What a TIR domain surface asks of a nanobody

The target is a TIR domain-containing protein from rosids, a group of flowering plants, and the chain shown may be only one domain of it. The binder is a nanobody.

Target sequence: MEAIKDSAATIAVISRRYADSRWCLEELARVVEYRKLLLPVFYQVDPSHVRKQKGPFEQDFLNLEERFGVEKVARWRRAMEKAGGISGWDSRIWE
Starting nanobody: QVQLQESGGGLVQAGGSLRLSCAASGRTSSILVMGWFRQAPGKEREFVAAISWSDGSPKYVDSVKGRFTISRDNSKNTVYLEMNSLKPEDTAVYYCGAVPPGASYSVDFDDGLYWGQGTQVTVSS

Here is the predicted structure of the unmutated complex.
Amino acid sequence: MEAIKDSAATIAVISRRYADSRWCLEELARVVEYRKLLLPVFYQVDPSHVRKQKGPFEQDFLNLEERFGVEKVARWRRAMEKAGGISGWDSRIWE
Amino acid sequence: QVQLQESGGGLVQAGGSLRLSCAASGRTSSILVMGWFRQAPGKEREFVAAISWSDGSPKYVDSVKGRFTISRDNSKNTVYLEMNSLKPEDTAVYYCGAVPPGASYSVDFDDGLYWGQGTQVTVSS
């Protein structure tokens, strides 16, 4: 099952709320760890904040570390770092 | 609630060119990225090219770089794929896809993305 889907691309829409859900972070970590094609869309966030888990993500990751421990959260931080380093689309709503 | 309509597919000799069009209608203000994906028989749907709706930045799969050009016309809610130097390996059904706000989407048959009906491109040797 997993091997059949390894060639499929994953589009990750990374918004201010992306780190609110462990599910999003777990899925991102799997995509990065299996070296699947990842196509990030940076939705109203700065990619550097995704890479460094700063700005809107800073408090979310501190909260996650308090709840789950630094070692478990480090996996999610590495996934965010990798995703933020991929040349993706910057998608902002302009008026 | 976005509808996508592709056109421009067909049969072409290797080395030839085709231009695909995809027009979006409905709630198009929510589209973040729009572009093209393709699926050959017995294979998974793969990314080809897509463009950011806000700033027009394109991305391409490596196998089409230098041969395919994606562009957009926001006034018509339409994206175009200019396909040049076509090879038999480019033979596939080409689907227009649109990415709304959300968290993650698998490109392979993900109900969260918007898809067109597909247009056949056949490149004969």

Both chains are numbered sequentially from their first residue. A structure prediction model generates every pose and every binding result described here; nothing is measured in a laboratory.

The site on the target centers on two greasy strands, T10 to V13 and L37 to V41. Around them sit helix residues such as C24 and E27, and a loop running from S87 to E95 that carries two tryptophans, W89 and W94. In the starting model, the nanobody's CDR3 lies along the first strand, with backbone H-bonds from V107, Y105 and A103 to the target's A9, I11 and V13. CDR1 places L32 and V33 on greasy target residues, and CDR2 covers the loop around W89. This starting design is the first current lead, and each step below is compared with the lead of that moment.

The first step is D55N, in CDR2. In the starting model D55 only grazes the target's D90. The predicted effect is neutral, and the starting design stays the current lead. N55 does gain a side-chain H-bond to the backbone of D90, but that contact brings no computed benefit here.

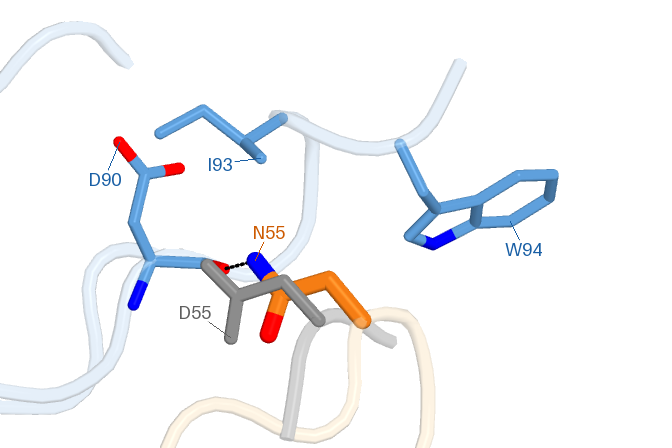
D55N in close-up, with the old side chain gray, the new one orange and the target's D90, I93 and W94 blue. Dashes in these pictures mark polar contacts in a single prediction; only those that persist from model to model count as bonds in the text.

Next comes L32F + S54I. L32, in CDR1, packs on the target's V13, V41 and Y43, while S54, in CDR2, H-bonds through its side chain to the backbone of D90. The modelled interface deteriorates, so neither mutation is kept. The model settles on no reliable pose, so there are no new contacts to read. Isoleucine cannot make serine's side-chain H-bond, which may contribute, but the pair cannot be separated.

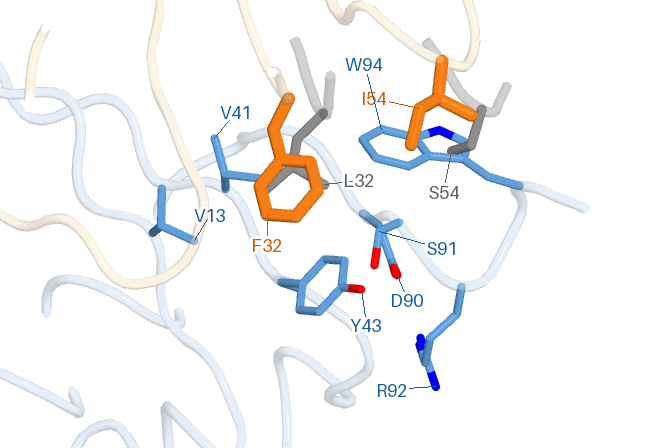
L32F and S54I in close-up, with the target's V13, V41, Y43, D90, S91, R92 and W94.

V99T + Y105W takes us to CDR3. V99 packs on the target's I11; Y105 packs on V13 and also pairs with I11, backbone to backbone. Together the two mutations are predicted to weaken binding, and the lead is unchanged. T99 still reaches I11 and W105 still reaches V13, but the backbone pairing with I11 is gone and the whole pose shifts. The extra bulk of tryptophan may be hard to fit beside the strand, though the threonine could share the blame.

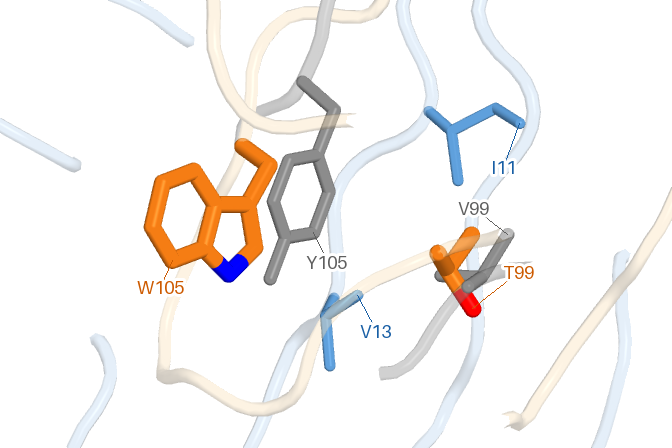
V99T and Y105W in close-up, with the target's I11 and V13.

The following step is S52G + S106Y. S52, in CDR2, packs on the target's W89, and S106, in CDR3, has only slight contact with A9. This pair is computed to be favorable, and both mutations carry forward into a new current lead. G52 gives up most of its contact with W89. Y106 packs on the target's T10 and E27 and H-bonds to E27, and D55 now H-bonds through its side chain to the backbone of D90. A large side chain with a polar end plausibly suits a spot beside a glutamate, but the pair's gain cannot be assigned to Y106 alone.

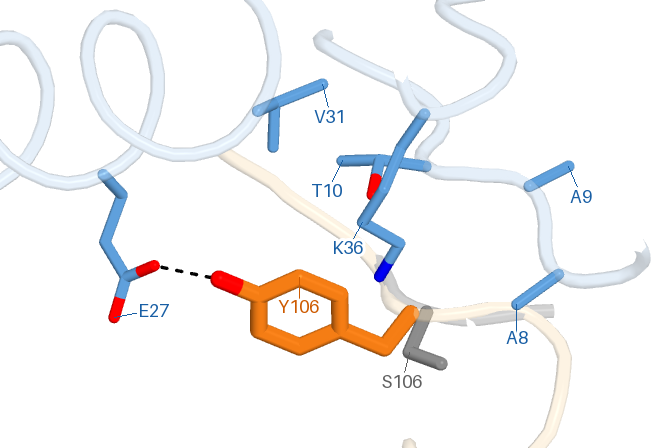
S106Y in close-up, with the target's A8, A9, T10, E27, V31 and K36.

Now S57K + A103F. S57, in CDR2, H-bonds to W89 through its backbone, and A103, in CDR3, pairs with V13, backbone to backbone. The modelled interface improves, and both mutations join the lead. Each old backbone bond survives. K57 adds a side-chain H-bond to the backbone of the target's G88, and F103 packs on R17 and C24. Longer reach at one position and more surface at the other may both help; the step does not say which matters more.

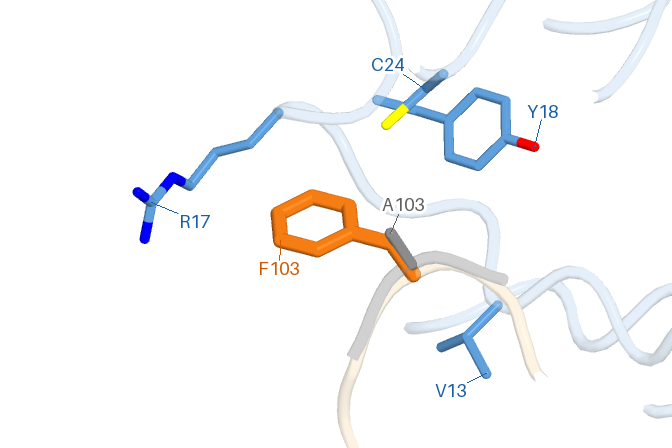
A103F in close-up, with the target's V13, R17, Y18 and C24.

G102A + V107A stays in CDR3. G102 sits at the edge of V13, while V107 packs on the target's A9 and I11 and pairs with the backbone of A9. The predicted effect is negative, and the lead stands. A102 changes little in its own contacts, but A107 keeps no steady hold on the target, and the pose shifts. Alanine's smaller greasy surface is a likely part of the reason, with G102A not ruled out.

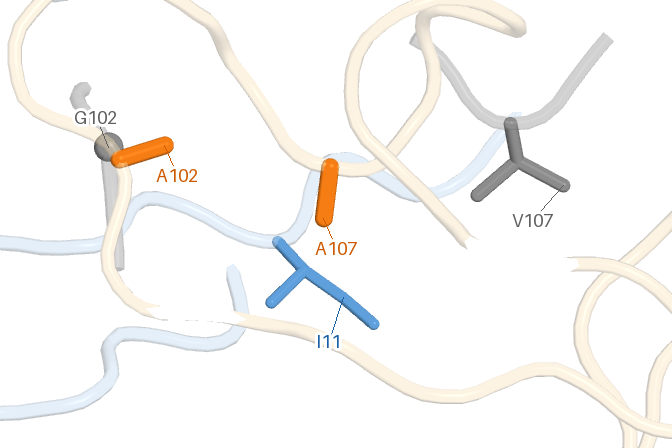
G102A and V107A, with the old binder laid onto the new pose and the target's I11 drawn.

In D55K + P101V, the current D55 packs on the target's D90 and H-bonds to its backbone, and P101, in CDR3, packs on Y43. Binding is predicted to weaken by a large margin, and both mutations are dropped. V101 still packs on Y43. K55 packs on W94 instead of holding D90, and K57 loses its bond to G88. Trading the acidic side chain for a long basic one probably costs the D90 contact, though P101V was tested only alongside it.

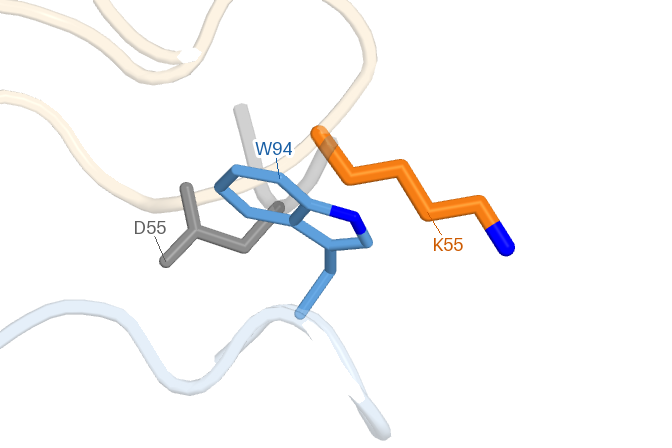
D55K, with the old binder laid onto the new pose and the target's W94 drawn.

L32Y is a single mutation, at the CDR1 leucine that packs on V13, V41 and Y43. It is computed to be strongly unfavorable, and L32 stays. Y32 keeps all three contacts and adds W94, yet the nanobody's V33, D55 and P101 each lose packing nearby. A larger side chain with a polar hydroxyl may crowd this greasy spot and disturb its neighbors.

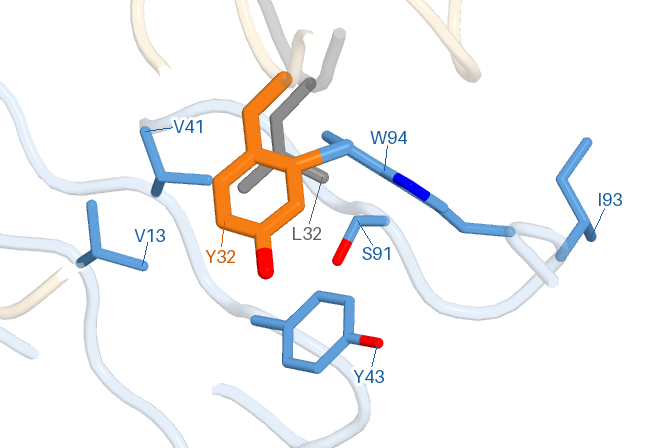
L32Y in close-up, with the target's V13, V41, Y43, S91, I93 and W94.

K57S + Y106S puts serine back at two positions. K57 H-bonds through its side chain to the backbone of G88 and through its backbone to W89; Y106 packs on the target's I4 and T10 and H-bonds to E27. The modelled interface deteriorates, and the lead keeps K57 and Y106. S57 retains only the backbone bond, and S106 has little more than glancing contact. Two short side chains likely give up too much reach, in shares this step cannot divide.

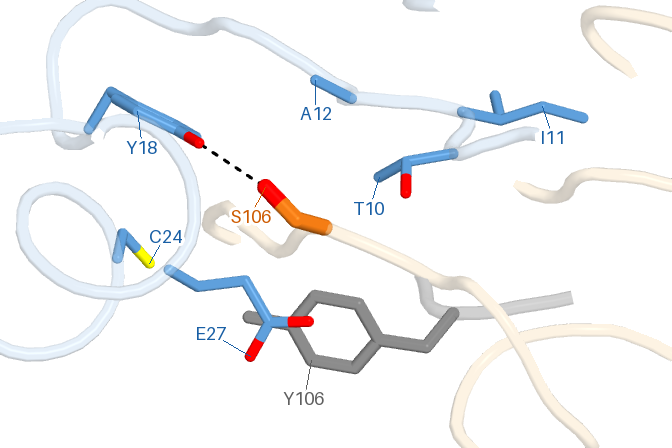
Y106S, with the old binder laid onto the new pose and the target's T10, I11, A12, Y18, C24 and E27 drawn.

D55S tests position 55 alone, where the aspartate packs on D90 and H-bonds to its backbone. This mutation is predicted to weaken binding, and it is not adopted. S55 turns to W94, packing on it and H-bonding to it, while the pose shifts and F103 loses its pairing with V13. The shorter, uncharged serine seems a poor substitute for the aspartate's hold on D90.

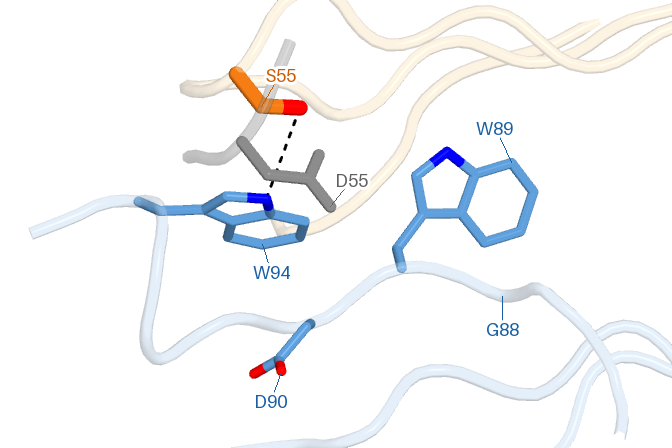
D55S in close-up, with the target's G88, W89, D90 and W94.

Y105V returns to the CDR3 tyrosine that packs on V13 and pairs with the backbone of I11. The predicted effect is negative, so Y105 remains. V105 merely skims the strand from T10 to V13, and the backbone pairing is lost. Valine probably offers too little surface to replace the aromatic ring.

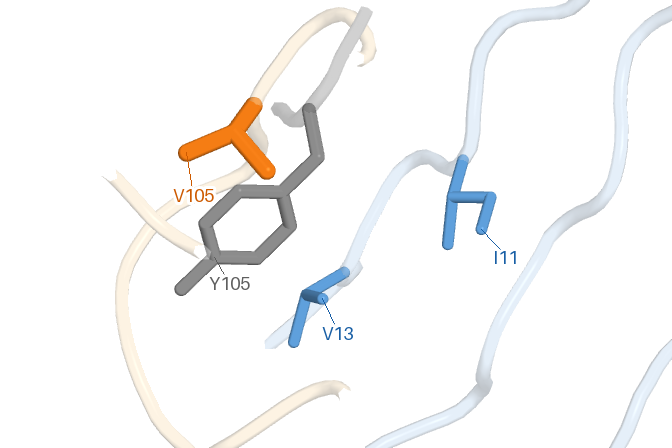
Y105V in close-up, with the target's I11 and V13.

A50W places the largest side chain at a CDR2 position where a small alanine packs on W89. The change is computed to be highly unfavorable, and A50 stays. W50 packs on both I11 and W89, so it gains contact, while D55 loses its packing on D90. The likely reading is that there is too little room here for such bulk.

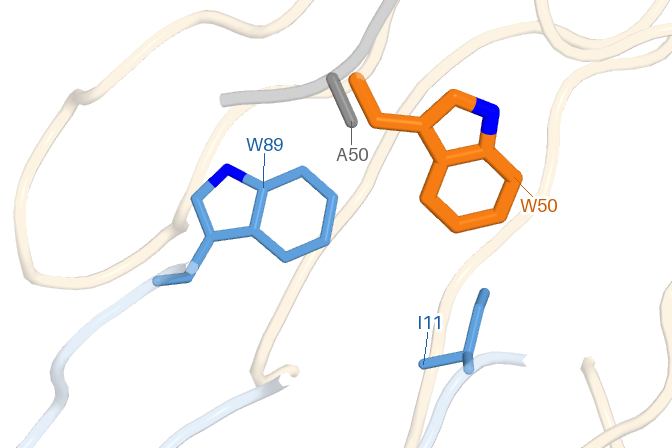
A50W in close-up, with the target's I11 and W89.

S104T is a small change in CDR3, where S104 H-bonds to the target's E27. The modelled interface improves, and T104 enters the current lead. T104 H-bonds to Y18 instead, and L32 loses its packing on V13. One H-bond replaces another, so the contacts do not explain the gain.

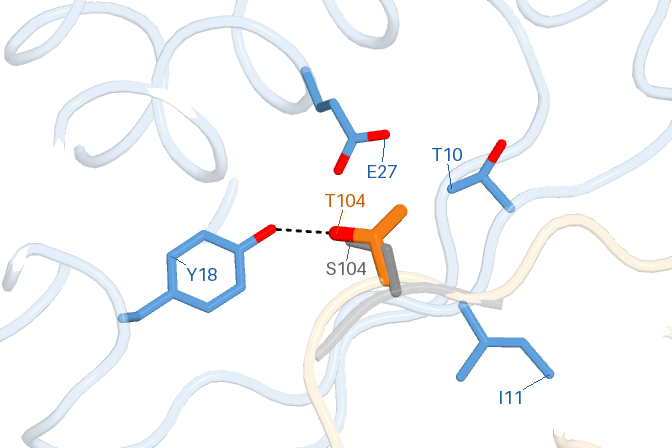
S104T in close-up, with the target's T10, I11, Y18 and E27.

V99G + F103M trims two CDR3 side chains. V99 packs on I11; F103 packs on the target's R17, Y18 and C24 and pairs with the backbone of V13. Binding is predicted to weaken greatly, and both old residues stay. No trustworthy pose emerges, so new contacts cannot be described. Glycine has no side chain to cover I11, and methionine lacks an aromatic ring; either loss could matter.

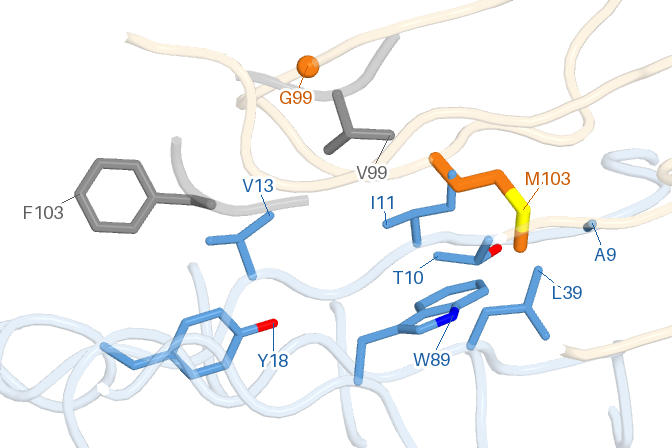
V99G and F103M, with the variant laid onto the earlier design's pose and the target's A9, T10, I11, V13, Y18, L39 and W89 drawn.

With Y105G + F109R, Y105 again starts out packed on V13 and paired with I11, while F109 just brushes the target's A3. The predicted effect is strongly negative, and the lead is unchanged. R109 forms a salt bridge with E27, but G105 is left with only faint contacts and the pose shifts. The new charge pair apparently does not make up for what the two mutations cost together.

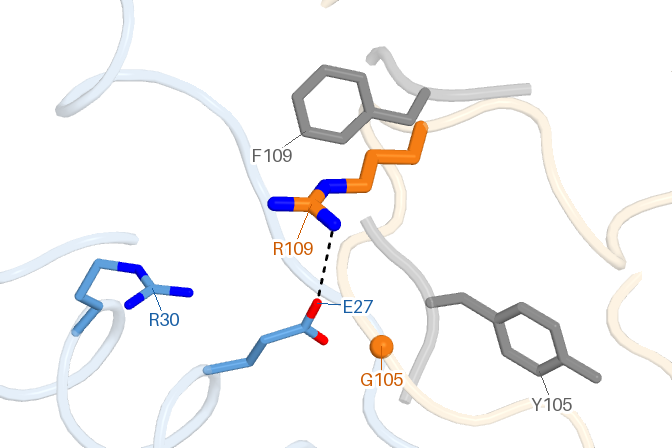
Y105G and F109R, with the old binder laid onto the new pose and the target's E27 and R30 drawn.

K57P isolates position 57, where the lysine H-bonds to the backbone of G88 with its side chain and to W89 with its backbone. The mutation is computed to be unfavorable, and K57 stays. P57 keeps the W89 bond but not the one to G88, and neighboring D55 loses its hold on D90. Proline has no polar side chain with which to replace the lysine's bond.

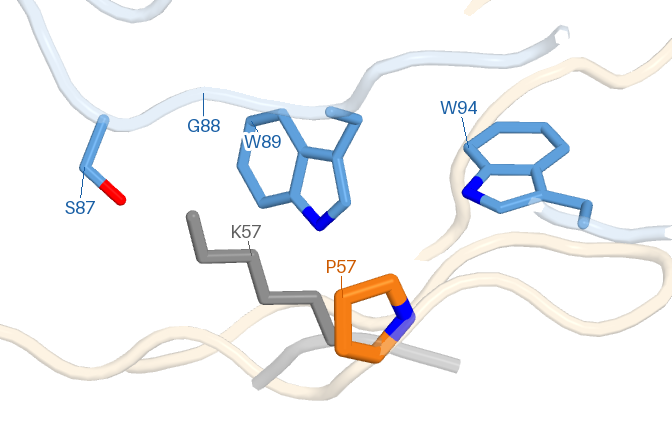
K57P in close-up, with the target's S87, G88, W89 and W94.

D108S concerns a CDR3 aspartate that packs on and H-bonds to the target's S7. This mutation is predicted to strengthen binding, and S108 is adopted. S108 has only light contact with S7 and A8, so the contacts alone do not account for the gain. One possibility is that removing a negative charge near the target's acidic D6 helps.

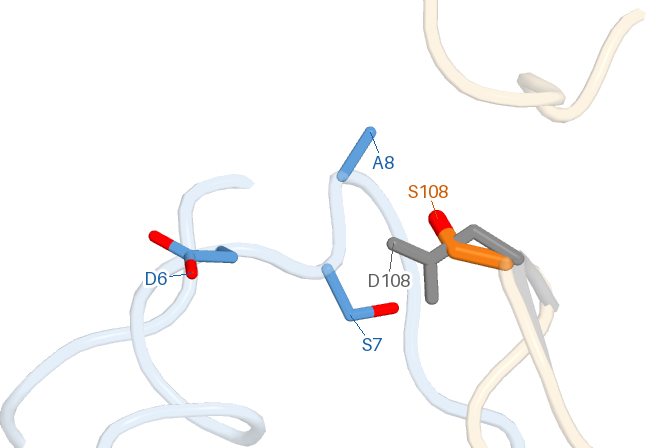
D108S in close-up, with the target's D6, S7 and A8.

That lead is the overall best design. It carries S52G, S57K, A103F, S104T, S106Y and D108S, and it is predicted to bind far better than the start, with a confidently modelled interface.

Final nanobody: QVQLQESGGGLVQAGGSLRLSCAASGRTSSILVMGWFRQAPGKEREFVAAIGWSDGKPKYVDSVKGRFTISRDNSKNTVYLEMNSLKPEDTAVYYCGAVPPGFTYYVSFDDGLYWGQGTQVTVSS

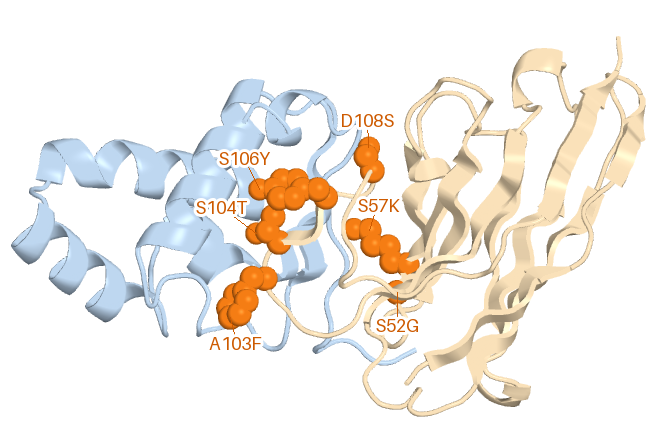
The whole final complex, with the target pale blue, the binder pale orange and the side chains that differ from the start shown as orange spheres.

So what does this target want from a binder? Along the T10 to V13 strand, the predictions favor a CDR3 that keeps its backbone pairing and covers the strand with greasy and aromatic side chains. Y105 is the best supported: valine loses there on its own, and tryptophan and glycine lose in pairs. V99, F103 and V107 appear to want their greasy surface too, but their replacements were tested only in pairs. Y106, reaching E27, arrives in a winning pair and leaves in a losing one. T104 and S108 are each favored on their own, for reasons the contacts leave open.

In CDR1, position 32 favors leucine: tyrosine alone is heavily penalized, and phenylalanine fails in a pair. In CDR2, position 50 favors a small residue under W89. Position 55 favors aspartate over serine, lysine fares badly there in a pair, and asparagine is neutral in the starting design. Position 57 favors a lysine that can reach G88, with proline worse on its own.

What to avoid, on these predictions, is bulk at 50, a larger polar ring at 32, and the loss of Y105's aromatic surface. Added contacts are no guarantee either: L32Y and A50W both touch more of the target at their own positions, and both are predicted to bind far worse.